# Side-chain swaps in a minibinder against an Lrp/AsnC family regulator

The target was an Lrp/AsnC family transcriptional regulator.

Target sequence: MEVQTEMTGTLGKYYGNKIVTALIGIETDVNLVETIGRELAKENNVEDVLIVTGQFDIVLKVRFPDYEEFQRFIVNRLSRMSGIKGSKTMMVLSIKKEMGKNLGA

Starting binder sequence: SKELLAILVVHFFFVFGFQIFRNKGLKNVDEFKEFFDESFKEVVEAGSVDAIRELAKEAGIDSKEVDKTLKKKIKHLENQ

No experiment stands behind the structures or binding outcomes described here; all were computed.

## The helical face of the target

The first variant carried F40->V in the binder's second helix, where F40 had no lasting contact with the target. Predicted binding came out about equal to that of the starting design, which was kept. V40 packed against target L11, and binder V15 gained a backbone hydrogen bond with target T89, but these contacts brought no clear benefit.

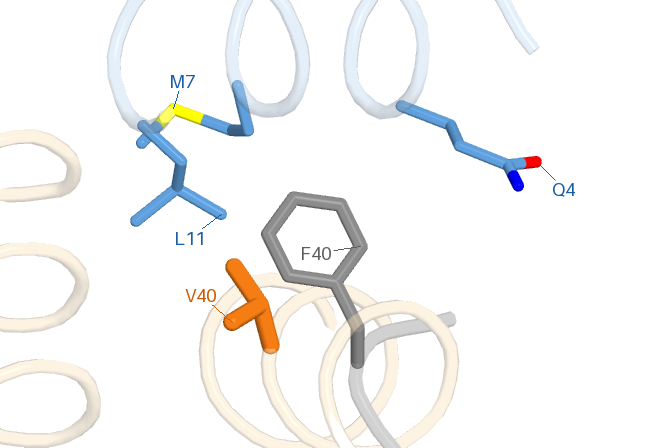
Binder swap F40->V, with the old side chain in gray, the new one in orange, and target Q4, M7 and L11 in blue. These views use one predicted model apiece and draw its polar contacts as dashes; the discussion ignores those that don't recur across predictions.

F14->M changed a first-helix residue that lay against target Y67, F70 and Q71. Predicted binding went up, and this became the best design so far. M14 kept target Y67 and F70 and reached V20 and M91 on the target's strands, while the backbone of binder F13 gained a hydrogen bond to target Q71. Flexible methionine probably fitted the hydrophobic space between helix and strands better than a rigid ring.

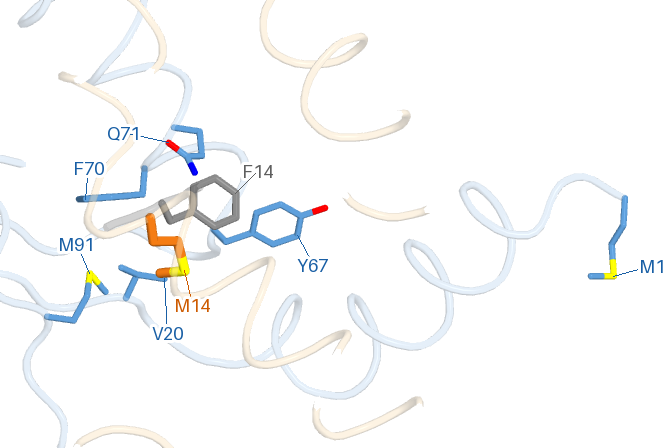
Binder swap F14->M among target V20, Y67, F70, Q71 and M91.

## Where the target's helix meets a strand

F21->W enlarged a binder ring that rested on target V75 and S79. The variant was predicted to lower affinity sharply relative to the best design so far. W21 touched the same residues, but binder F18 lost its packing on target L78, and binder R22 lost its hydrogen bond to the backbone of target S79. Binder F36 gained contact with target M7. The larger ring may have nudged its neighbours out of position.

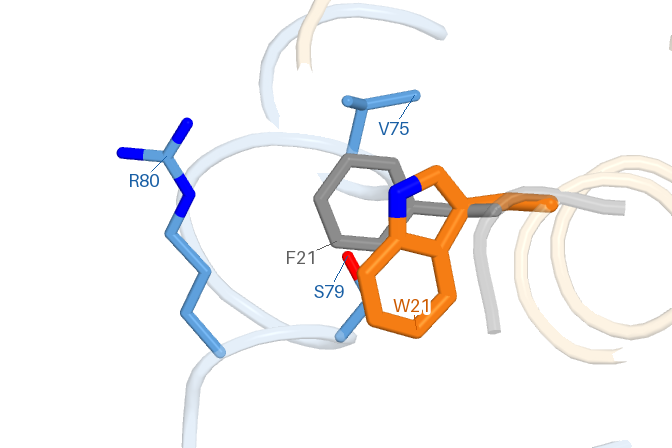
Binder swap F21->W beside target V75, S79 and R80.

F18->P replaced a first-helix ring nestled among target L78, S79, I84, G86 and S87. The resulting binder was expected to grip far less firmly than the best design so far, and it could not be placed reliably on the target. Proline lacks both the ring's broad surface and a backbone NH, so it plausibly harmed the packing and the helix together.

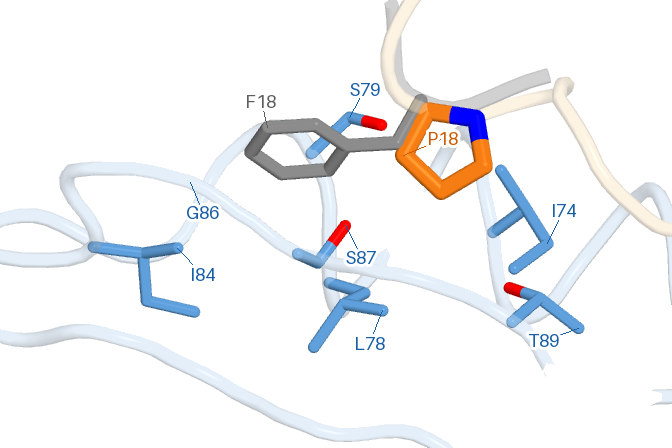
Binder swap F18->P with target L78, S79, I84, G86 and S87.

F18->W/F32->N altered that same ring along with binder F32, which lay on target Q71 and V75. Computed binding came out much weaker than for the best design so far, with no trustworthy bound arrangement. Tryptophan may have been too bulky, or asparagine too small and polar to cover target V75; the pair did not separate these possibilities.

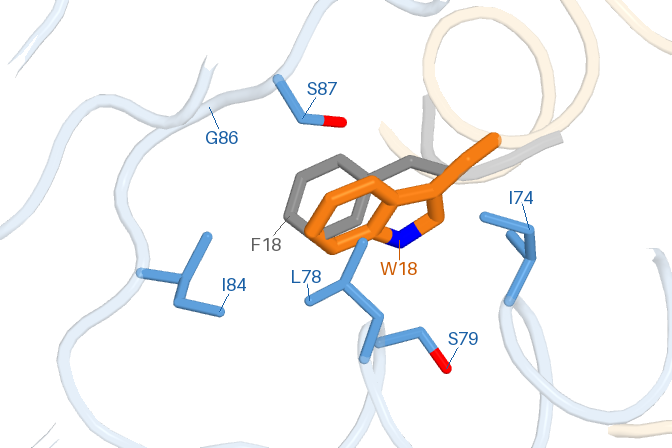
Binder swap F18->W with target I74, L78, S79, I84, G86 and S87.

## Around the target's tyrosines

F13->Y added a hydroxyl to a binder residue whose backbone hydrogen-bonded to target Q71. Predicted binding stayed put, and the swap was not kept. Y13 only grazed target Y67, while binder K33 gained a salt bridge with target E68. This side chain probably sat too near the rim to matter much.

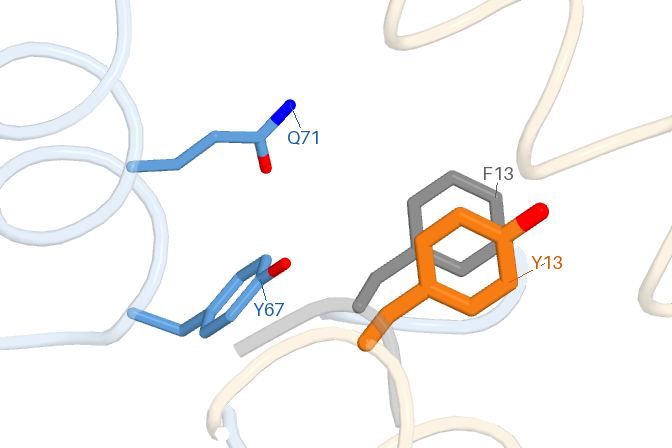
Binder swap F13->Y near target Y67 and Q71.

I7->M/S39->G changed binder I7, which only brushed target Y15 in the best design so far, and S39, which had no steady partner. The variant was predicted to preserve affinity and was set aside. M7 of the binder packed on target Y14 and made a backbone hydrogen bond to target Y15, G39 stayed out of contact, and binder F36 met target M7. The contacts did not explain the lack of gain.

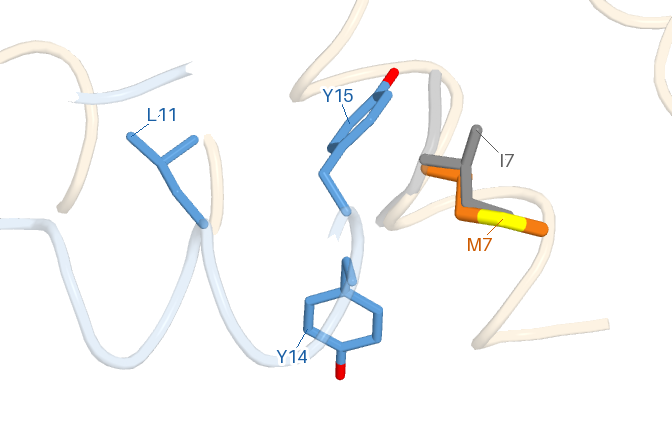
Binder swap I7->M beside target L11, Y14 and Y15.

L77->H lay in the binder's fourth helix, where L77 made no consistent target contact. It yielded a binder modelled to hold about as firmly as the best design so far, which stood. H77 found no partner either. Elsewhere, binder E3 hydrogen-bonded to target Y14, binder K33 paired with target E68, and binder F40 packed on target L11, all without evident benefit.

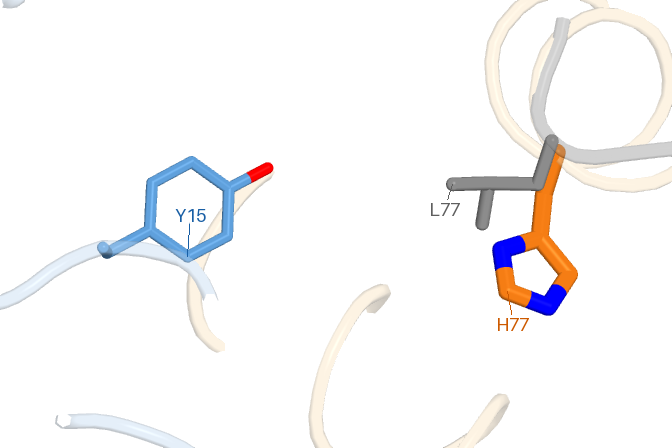
Binder swap L77->H near target Y15.

L77->M put a flexible hydrophobic chain in place of the same unengaged leucine. Predicted binding came out level with the best design so far, so leucine stayed. M77 made no lasting contact, though the salt bridge from binder K33 to target E68 reappeared. Both swaps suggested a tolerant position.

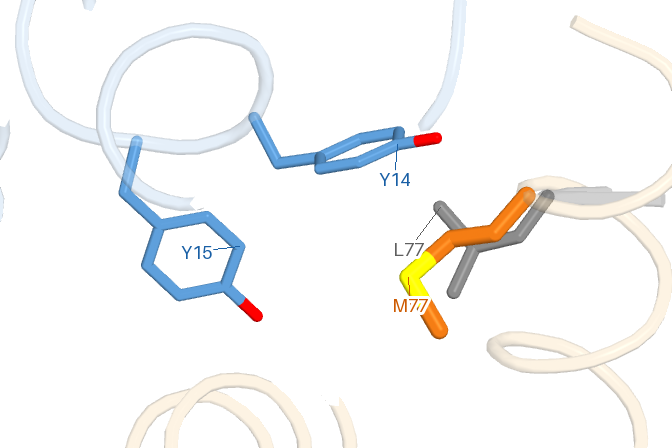
Binder swap L77->M near target Y14 and Y15.

## Polar contacts along the target's helix

R22->N shortened a binder side chain that hydrogen-bonded to the backbone of target S79 and I84. Computed binding hardly moved, and arginine was retained. N22 hydrogen-bonded to target S79, binder F18 gained packing on target I74, and binder E3 bonded to target Y14. A shorter polar residue apparently sufficed.

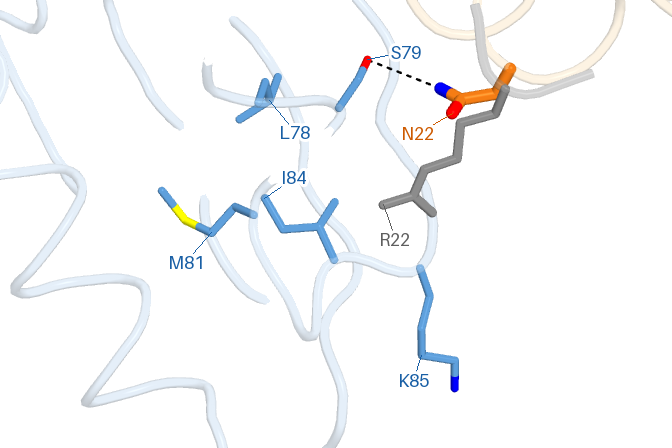
Binder swap R22->N with target L78, S79, M81, I84 and K85.

K27->D/F36->R changed a binder loop residue whose backbone hydrogen-bonded to target R80, and a second-helix ring that just touched target Y67. The variant was predicted to enhance affinity and became the best design so far, with both swaps joining M14. R36 packed on target Y67, formed a salt bridge with target E68 and hydrogen-bonded to target Q71; binder K33 also paired with that glutamate. D27 only skimmed target R80. Arginine seemed well suited to this partly aromatic, partly acidic patch, but a negative charge near target R80 may also have helped, and neither swap was tried alone.

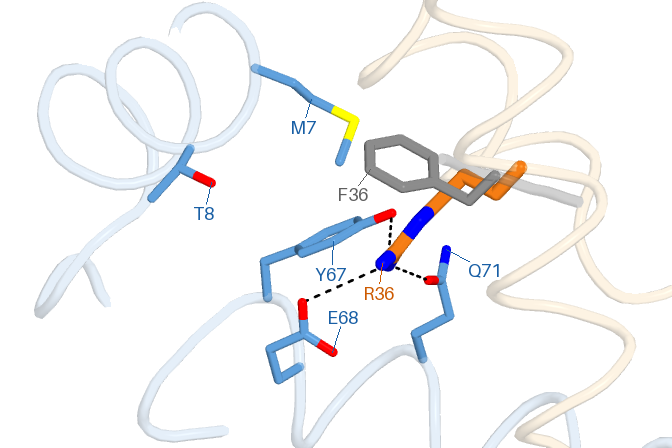
Binder swap F36->R with target M7, Y67, E68 and Q71.

## The binder's first helix and its surroundings

H11->A/N28->D changed binder H11, which packed on target M91, and loop residue N28, which lightly touched target V75 and R80. The resulting binder was expected to grip much less firmly than the best design so far. No dependable complex emerged. Lost packing on target M91 or an unfavourable charge next to binder D27 could each have been responsible.

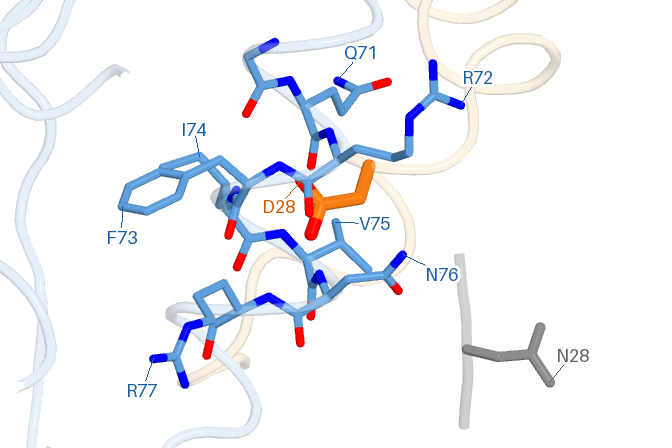
Binder swap N28->D, laid onto the earlier design's pose, near target R72, V75 and N76.

G17->L/V44->N changed binder G17, in glancing contact with target I74, and V44, which had no steady target contact. Predicted binding came out far weaker than for the best design so far, and the binder's placement was uncertain. Leucine may have crowded a spot where glycine let the helix approach closely, although polar N44 could also have unsettled the binder's fold.

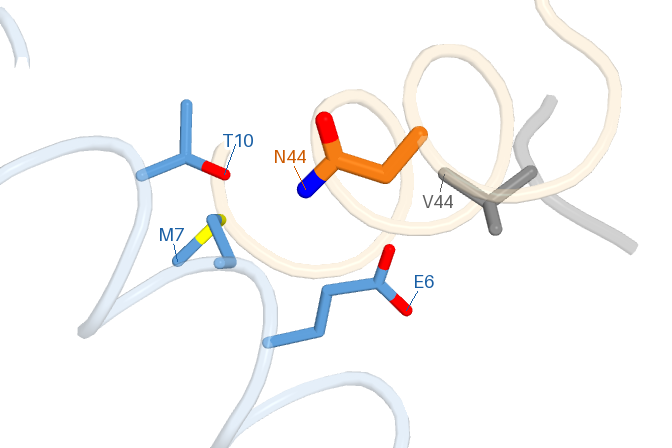
Binder swap V44->N, laid onto the earlier design's pose, near target E6, M7 and T10.

F18->Y added a hydroxyl to the binder ring seated against target L78, S79, I84, G86 and S87. Modelled binding stayed about where it was, and F18 was kept. Y18 held all those partners except I84, while binder R22 lost its hydrogen bonds to the backbone of target S79 and I84. The similar ring probably preserved the packing that mattered.

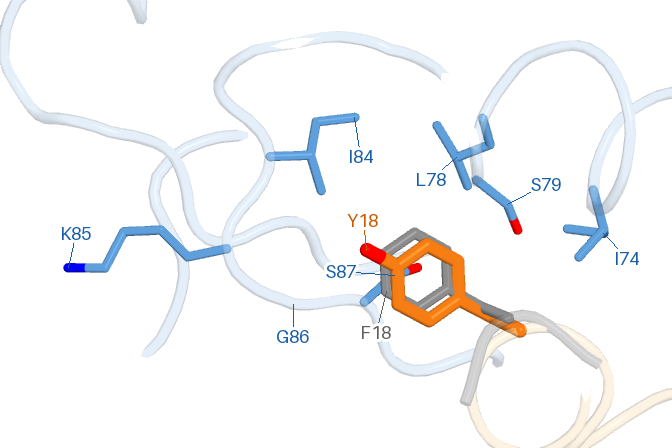
Binder swap F18->Y among target L78, S79, I84, G86 and S87.

Q19->I replaced a binder glutamine that hydrogen-bonded to the backbone of target S87. The variant was predicted to be strongly affinity-lowering against the best design so far, and no convincing bound structure was found. An isoleucine side chain cannot form hydrogen bonds, so it likely left the target's strand without a polar partner.

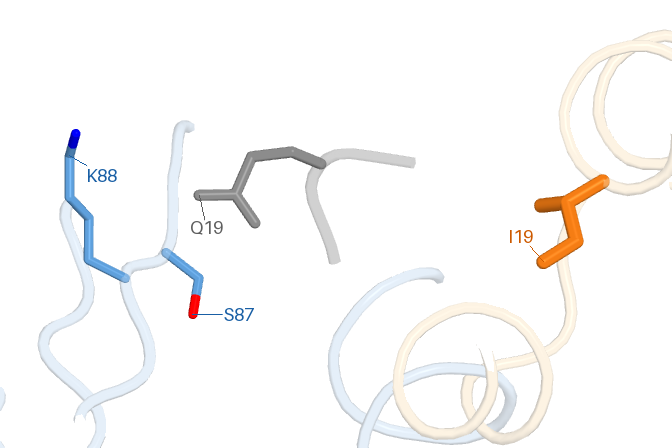
Binder swap Q19->I, laid onto the earlier design's pose, beside target S87 and K88.

F13->T removed a binder ring that by then only brushed target Y67 and Q71. It gave a binder expected to hold about as firmly as the best design so far, and was not carried forward. T13 hydrogen-bonded to target Q71. As with tyrosine, the result suggested a permissive rim position, where a new hydrogen bond may merely replace one with water.

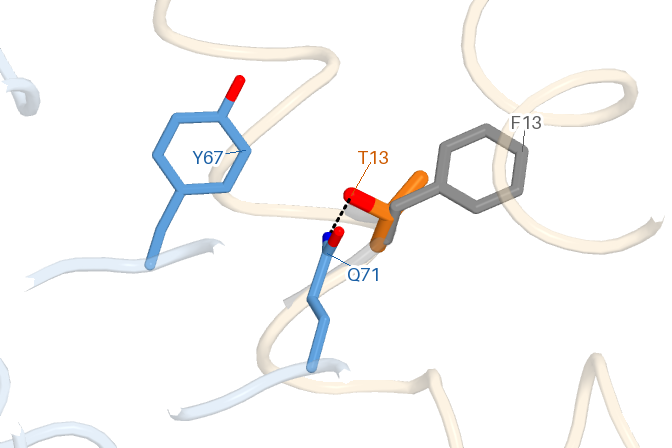
Binder swap F13->T near target Y67 and Q71.

## The target's N-terminal helix

F40->V was made in the binder carrying M14, D27 and R36, where F40 packed on target M7. Predicted binding came out stronger than for the best design so far, and the swap was kept. V40 still touched target M7, while binder E3, A6 and I7 gained packing on target T10, L11 and Y15, respectively. Binder R36 lost its packing on target Y67. The smaller side chain may have let the target's helix settle closer. Since the same swap was neutral in the starting design, its benefit seemed to depend on the swaps kept in between.

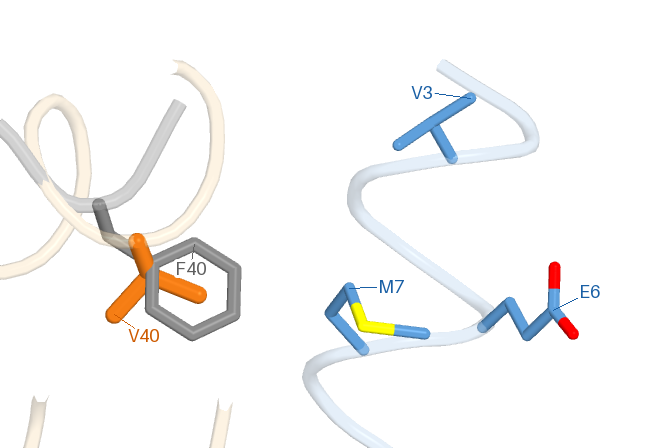
Binder swap F40->V beside target V3, E6 and M7.

## The interface as a whole

The best design overall carried F14->M/K27->D/F36->R/F40->V and was predicted to bind far better than the start.

Final binder sequence: SKELLAILVVHFFMVFGFQIFRNKGLDNVDEFKEFRDESVKEVVEAGSVDAIRELAKEAGIDSKEVDKTLKKKIKHLENQ

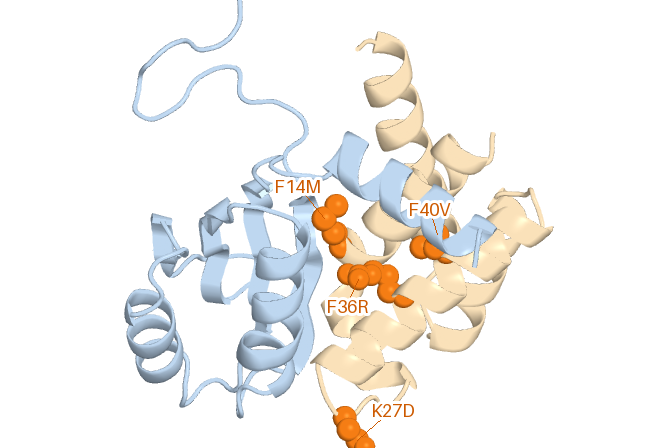
The final complex, with the target in pale blue, the binder in pale orange and the side chains that differ from the start as orange spheres.

The predictions favoured a binder anchored by its first helix: flexible methionine at 14 reaching toward target F70 and M91, a phenylalanine-sized ring at 18, glutamine at 19 to bond with the backbone of target S87, and phenylalanine at 21 over target V75. Around that core, they favoured aspartate at 27 near target R80 together with arginine at 36 facing target E68 and Q71 and, in that setting, a small hydrophobic valine at 40. Binder positions 7, 13, 22, 39 and 77 accepted the swaps tried without predicted gain, even when new contacts appeared.

The predictions argued against proline at binder position 18, isoleucine at 19 and tryptophan at 21. They also disfavoured F18->W/F32->N, H11->A/N28->D and G17->L/V44->N. Because those swaps were tried only as pairs, the cautious choice was to leave both members of each unchanged.